# Binder edits at a helix-and-loop surface of NADH pyrophosphatase

The binder covers a patch of NADH pyrophosphatase formed by a highly charged helical stretch and neighbouring loops, one of which displays a phenylalanine. An 82-residue minibinder meets this surface with its third and fourth helices.

Target sequence: MQHPLSQFQFCPKCGSQQFEINNEKSKKCGDCGFIYYFNSSAAVVAIIENAEGEILVATRAKDPAKGTFDLPGGFIDMYESAEEAVVREVKEETGLFITSPRYLFSIPNIYVYSGFEVHTTDMFFQCKSNNFSDLKAQDDVSELQFIARNKLNPADFGLNSIRKGIEKML

Starting binder: GEEERERELREAYEVAKKVFKGDKEAREALERAYRSRSPEDIKYLLDYLEEAAPKTYEKDKELGRSYMRIHMFFEDYLEELN

The two are predicted to dock like this:
């Protein structure tokens, strides 16, 4: 298994080439002492049900997996809790203001992005909304629809972690 | 405990007062909820914020995020009263 920081050959703080393996998760600069640990990024995913118990499903507007199903979500910003992030991401992608986000489970995932393995912890939240009248596909979403739980097919979901999350929720 | 919960409420109230500076209706709902501590007045504040937060977010994302955060705090507070 390749070291998670193997591609980081120079100290990002001072530019030194003495940026060496410190342990299995970190590198340390021999010149300025900077230490960087590789950590999984945090991401959130929203499971939103209407009054009929149907699940809000997005269609991806862009690669990877353009045209496949997805759930609203995204990375947590700095200075943001996971609960705050899921409210924000849902508003940005669907127009909805969801409430009462409740953590369900998490799924680890790996994306290769810009030639680099990004490790994430995808945190799934059950969410509520009192008003679906503002629903609108926005941002990286081309379509939004409600699908009955018994008609969800995990194979329609192009991203591995989302597919696993759908399977776990069924 | 009870003492920590009261401290958190006072801190949230002081933050919310600043956030709602330009929103008279939010401030009045906040003052009623804080003074009475009643589920009814807290729910009124929450109902107002459910309308106001997404609209505020469209105009000023940082202010809208603050409205959302305050809603989240008072929602949790109301749940803990039960």
């Amino acid at each position: 298994m390749q070291h998670p920081l193997s591609q980081f050959q120079f100290c990002p703080k001072c530019g030194s080439q003495q940026f060496e393996i410190n342990n299995e998760k970190s590198k340390k600069c021999g010149d300025c002492g900077f230490i960087y640990y590789f950590n999984s990024s945090a991401a959130v995913v929203a499971i939103i049900e209407n009054a009929e118990g149907e699940i809000l499903v997005a269609t991806r507007a862009k690669d990877p997996a353009k045209g496949t199903f997805d759930l609203p979500g995204g990375f947590i910003d700095m200075y943001e809790s996971a609960e705050e992030a899921v409210v924000r991401e849902v508003k940005e992608e669907t127009g909805l203001f969801i409430t009462s986000p409740r953590y369900l489970f998490s799924i680890p995932n790996i994306y290769v992005y810009s030639g680099f393995e990004v490790h994430t912890t995808d945190m799934f939240f059950q969410c509520k909304s009192n008003n679906f009248s503002d629903l609108k596909a926005q941002d990286d979403v081309s379509e939004l629809q409600f699908i009955a739980r018994n008609k969800l097919n995990p194979a329609d979901f192009g991203l591995n972690s989302i597919r696993k999350g759908i399977e776990k929720m069924l | 405990g009870e003492e920590e919960r009261e401290r958190e409420l006072r801190e949230a109230y002081e933050v919310a007062k600043k956030v709602f500076k330009g929103d008279k209706e939010a401030r009045e709902a906040l003052e009623r909820a804080y003074r009475s501590r009643s589920p009814e007045d807290i729910k009124y504040l929450l109902d107002y914020l459910e309308e106001a937060a997404p609209k505020t977010y469209e105009k000023d994302k940082e202010l809208g995020r603050s409205y959302m955060r305050i809603h989240m705090f008072f929602e949790d507070y109301l749940e803990e009263l039960n």

All structures and binding changes described here are computed, and none is measured in the laboratory. Each candidate is made from and compared with the parent sequence, the best design up to that point. Edited residues belong to the binder, and their contact partners belong to the target.

## Glutamates at the rim

The first candidate, E58P, replaces a helix 3 glutamate that forms a salt bridge with target K91. Predicted binding by this variant resembles that of the parent sequence, which is retained. The binder adopts a different pose, with P58 only grazing target K66, so the tie says little about the value of the salt bridge.

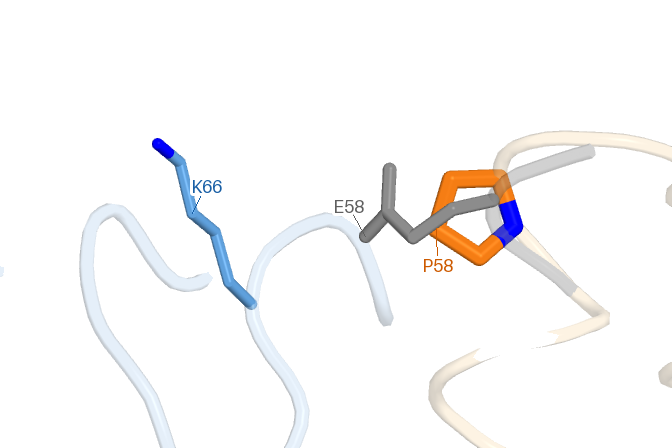
E58P near target K66, with the old binder laid onto the new pose, the old side chain gray, the new one orange and target residues blue. Here and below, any dashes link polar atoms that lie close in one sampled model; a bond that most other predictions lack is treated as absent in the text.

E50L removes a glutamate that lies against target F97 and T99 and hydrogen-bonds to N130. With this edit in place, the binder is predicted to underperform the parent sequence by a wide margin. No reliable pose emerges. Leucine might seem suited to a neighbouring phenylalanine, but it cannot supply the hydrogen bond, which may be the more important contact.

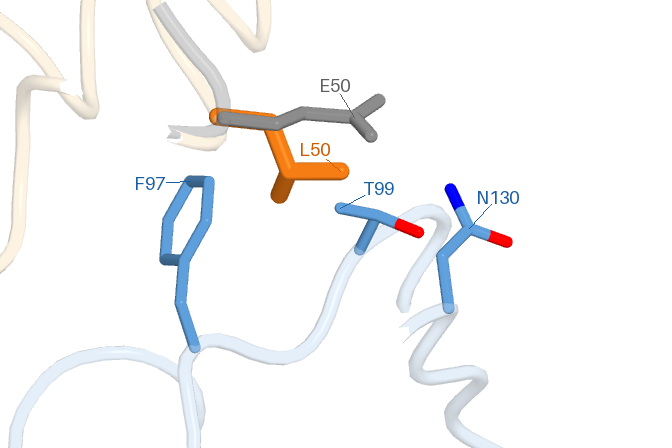
E50L with target F97, T99 and N130, the variant laid onto the earlier design's pose.

E75L alters a helix 4 glutamate that rests on target S100 and hydrogen-bonds to both its side chain and its backbone. Introducing this edit decreases predicted affinity. The binder's placement becomes uncertain, plausibly because a hydrocarbon side chain leaves the polar groups of this loop without a partner.

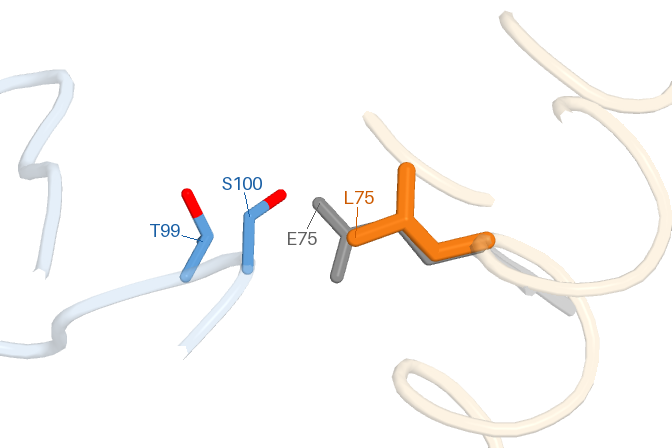
E75L beside target T99 and S100.

## Contacts along the target helix

R65Q changes an arginine that forms a salt bridge with target D77 while lying against the like-charged R88. The modelled interaction loses much of its strength relative to the parent sequence. The complex has no well-defined arrangement. Glutamine should relieve repulsion from R88, but losing the charge pair with D77 apparently costs more.

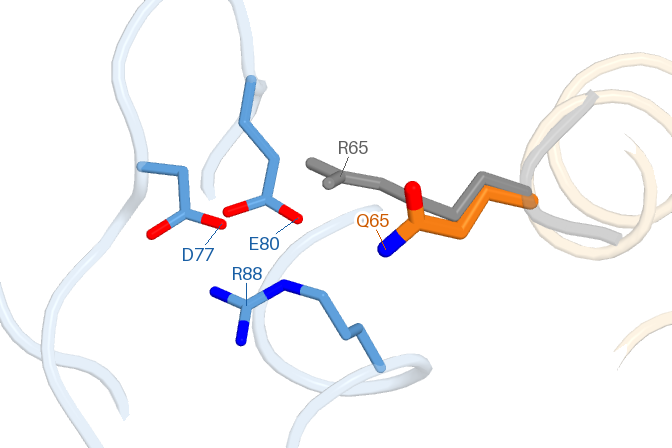
R65Q with target D77, E80 and R88, the variant laid onto the earlier design's pose.

The next candidate is P54M+Y57F+M68Y. P54 sits on target F97, Y57 lies along K91 and E92 with a hydrogen bond to E92, and M68 contacts V87, K91 and F97. Predicted binding trails that of the parent sequence badly. No dependable pose is found. Larger side chains at 54 and 68 could crowd the area around F97, although no single edit can be blamed.

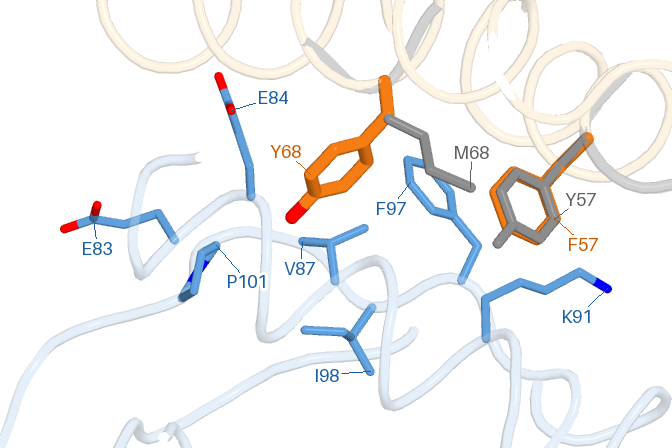
M68Y and Y57F with target residues including V87, K91 and F97, the variant laid onto the earlier design's pose.

M72K puts a positive charge in place of a methionine that rests against target E83 and E84. With this edit, the binder is expected to fall far short of the parent sequence. Its position on the target is unresolved. Despite the acidic neighbours, the site may call for nonpolar contact with the carbon portions of those glutamates.

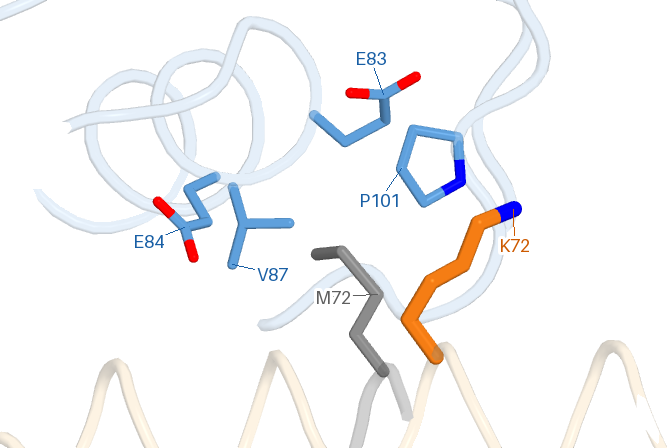
M72K with target E83, E84, V87 and P101.

M72E places the opposite charge at the same methionine, beside target E83 and E84. Introducing it sharply decreases predicted affinity. Again, no trustworthy pose results. Repulsion may contribute, but the poor showing of both charges suggests a shared cost of burying a charged group here.

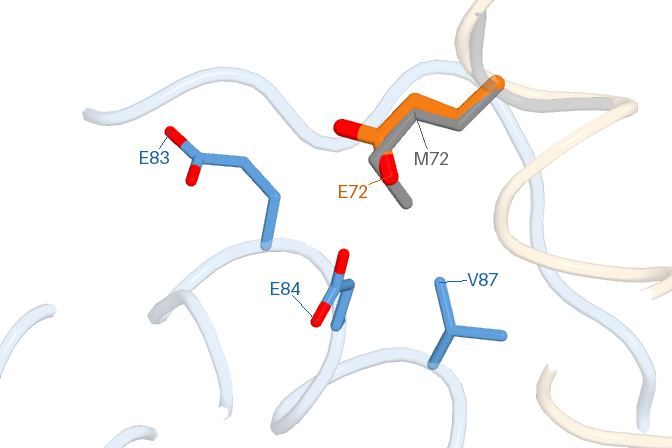
M72E with target E83, E84 and V87, the variant laid onto the earlier design's pose.

## The F97 loop and the adjoining charges

In K43E+E58D+H71Y, the original K43 has no stable contact with the target, E58 pairs with K91, and H71 lies on F97 and T99. The modelled interaction gains strength, and this candidate becomes the parent sequence. E43 remains without a steady partner, D58 keeps the salt bridge, and Y71 covers the same residues as histidine. Binder E50 shifts its packing from target T99 to N130. A larger aromatic ring against F97 is a plausible benefit, but the contacts change little and do not identify the responsible edit.

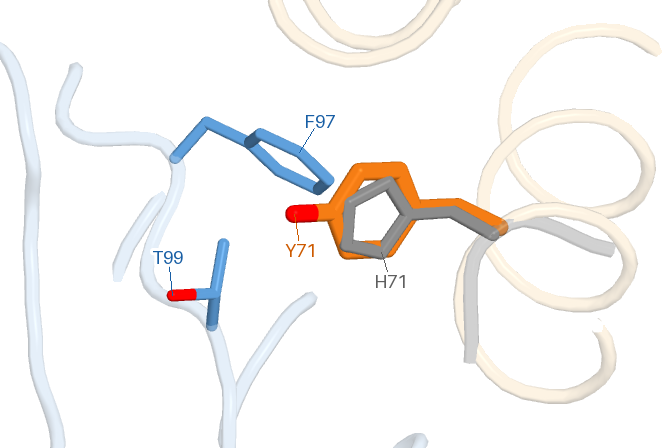
H71Y against target F97 and T99.

D58S+K61R+R69I changes the aspartate paired with target K91, a lysine that just reaches E92, and an arginine that lies against E84 and forms a salt bridge with it. Predicted binding trails that of the parent sequence. The binder moves to another pose, where S58 hydrogen-bonds to the backbone of target K66, R61 brushes G67 and I69 rests on A155. Removing the charge pairs may leave the original site less attractive.

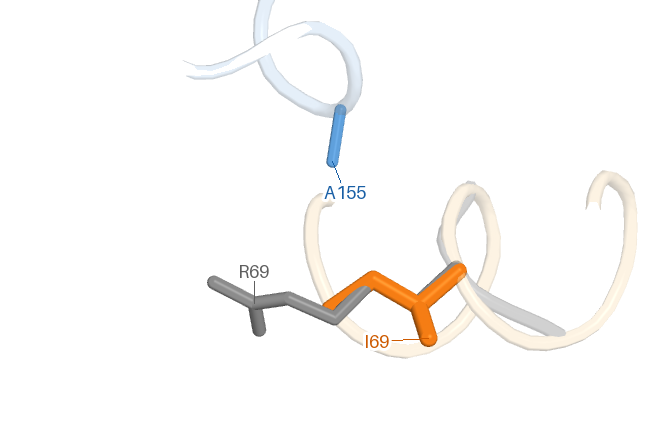
R69I near target A155, with the old binder laid onto the new pose.

E50A+R65Q+R69V removes the side chains that hydrogen-bond to target N130 and form salt bridges with D77 and E84. With these edits, the binder is predicted to perform far below the parent sequence. A50 scarcely reaches target F97, while Q65 still lies on R88 and V69 on E84. The remaining packing seems unable to compensate for the combined loss of polar contacts.

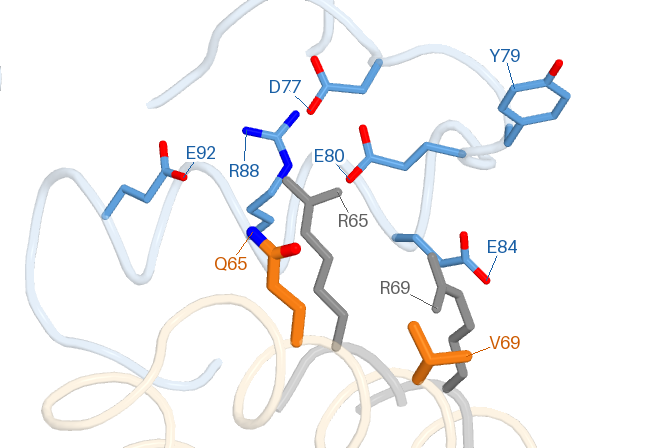
R65Q and R69V among target residues including D77, E84 and R88.

E50I+R69Y+M72Y replaces the glutamate at target F97 and N130, the arginine paired with E84, and the methionine on E83 and E84. Introducing these edits greatly reduces predicted affinity. The binder cannot be placed with confidence. Lost polar contacts and crowding by neighbouring tyrosines are both possible causes.

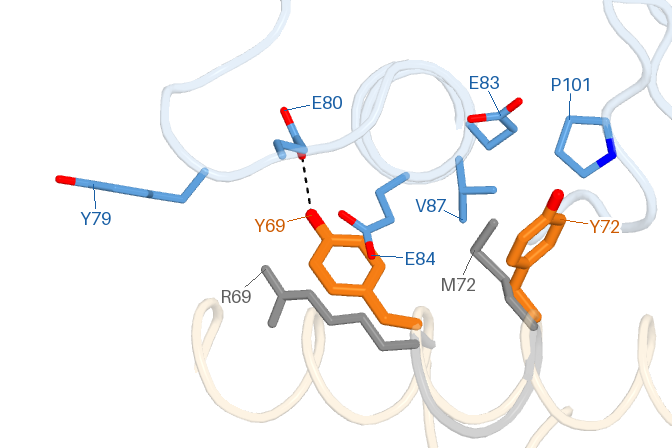
M72Y and R69Y with target residues including E83, E84, V87 and P101.

## The surface around K91 and E92

In P54D+Y57F+R65Q, the outgoing proline touches target K91 and F97, the tyrosine hydrogen-bonds to E92, and the arginine pairs with D77. The modelled interaction loses strength against the parent sequence. D54 forms a salt bridge with K91 but also approaches the like-charged target D134. F57 and Q65 keep their packing without the former polar links, and binder E75 loses its packing and backbone hydrogen bond at target S100. The new charge pair apparently does not offset these costs.

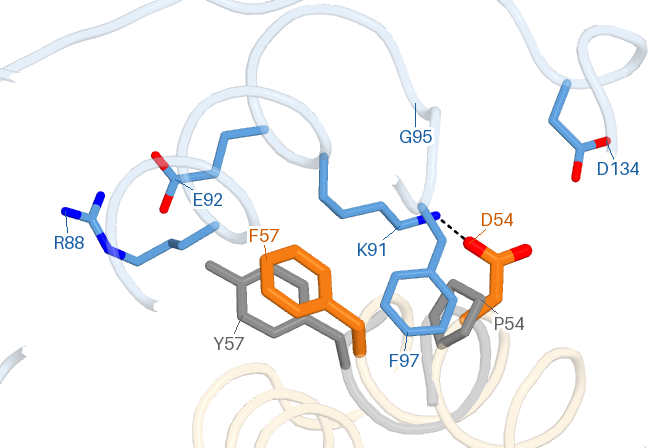
Y57F and P54D with target residues including K91, E92, F97 and D134.

Y57W+K61Y+Y71L alters the tyrosine on target K91 and E92, the lysine at the edge of E92, and the tyrosine on F97 and T99. Predicted binding falls far behind that of the parent sequence. No convincing pose is obtained. Added bulk near E92 or the missing ring beside F97 could be responsible.

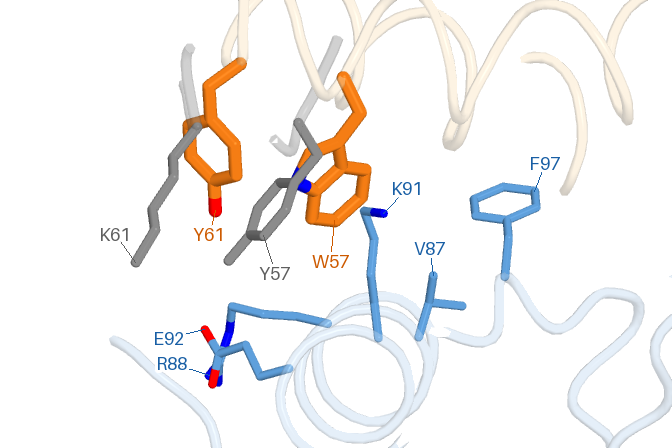
Y57W and K61Y with target V87, R88, K91, E92 and F97.

Y57Q+D58E+R65W changes the tyrosine lying along target K91 and E92, the aspartate paired with K91, and the arginine paired with D77. With these edits, the binder is expected to underperform the parent sequence severely. Its docking is indeterminate. Since the starting design accommodates E58, the loss of the ring at 57 or the charge at 65 is the likelier cause.

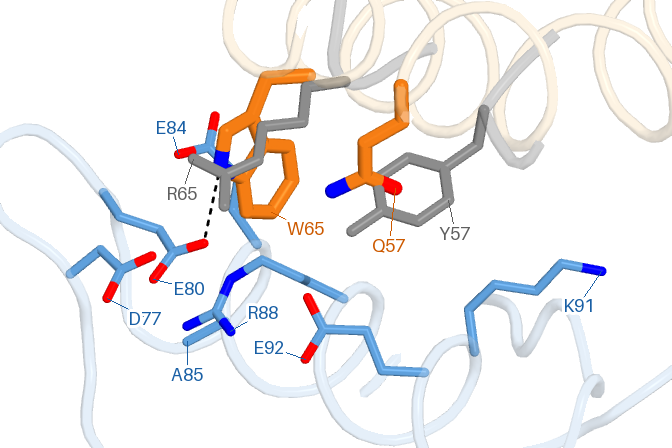
R65W and Y57Q with target residues including D77, R88, K91 and E92.

## Packing against the helical face

M72L exchanges the methionine on target E83 and E84 for a branched nonpolar residue. Introducing it greatly increases predicted affinity, and this candidate becomes the parent sequence. L72 retains those contacts and also engages target V87 and P101, although binder M68 no longer rests on F97. Leucine probably fits a small hydrophobic recess between helix and loop. That reading agrees with the poor predictions for lysine and glutamate, and for the combination containing the bulkier tyrosine.

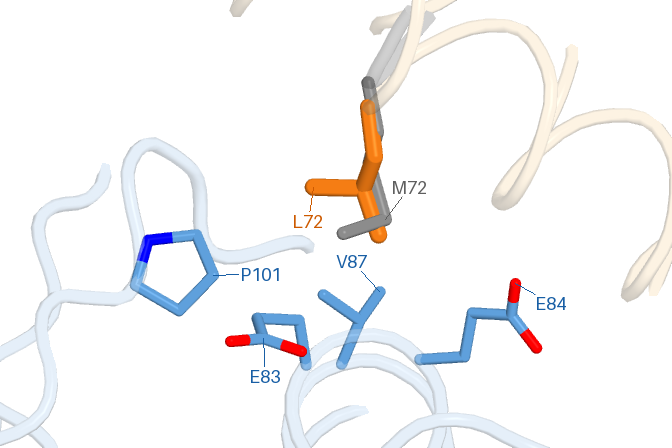
M72L with target E83, E84, V87 and P101.

Y57F removes the hydroxyl from a tyrosine that now lies against target R88, K91 and E92 and hydrogen-bonds to E92. The modelled interaction keeps about the strength of the parent sequence, which is retained. F57 preserves the packing, while binder R65 gains a salt bridge with target E80 and binder M68 returns to F97. The hydrogen bond seems dispensable in this background, though those gains may mask its loss.

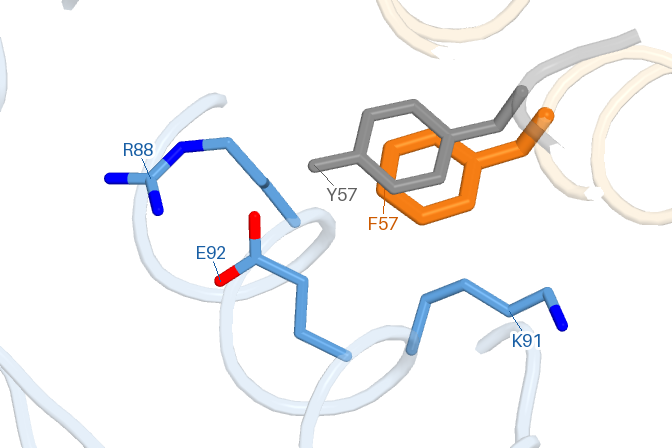
Y57F with target R88, K91 and E92.

## The interface as a whole

The best design carries K43E+E58D+H71Y+M72L. Its interface is modelled with confidence, and its predicted binding far exceeds that of the starting design.

Final binder: GEEERERELREAYEVAKKVFKGDKEAREALERAYRSRSPEDIEYLLDYLEEAAPKTYDKDKELGRSYMRIYLFFEDYLEELN

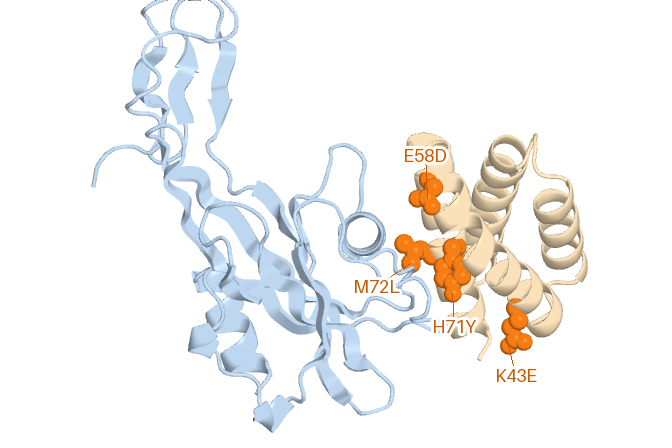
The whole final complex, with the target pale blue, the binder pale orange and side chains that differ from the start shown as orange spheres.

The predictions favor a compact nonpolar centre bordered by specific polar contacts. The clearest preference is for leucine at binder position 72, against target E83, E84, V87 and P101. Binder A53, P54 and Y71 cover target F97, and M68 rests on V87 and K91, although these residues are not tested individually. At binder position 57, either tyrosine or phenylalanine serves along target R88, K91 and E92.

At the border, the predictions favor binder E50 for its hydrogen bond to target N130, E75 for S100 and R65 for D77. Binder R69 opposite target E84 and an acid at 58 opposite K91 also appear suitable, on weaker evidence. They disfavor either charge at binder position 72, leucine at 50 or 75, glutamine at 65, and the tested combinations that add bulky aromatics along the target helix.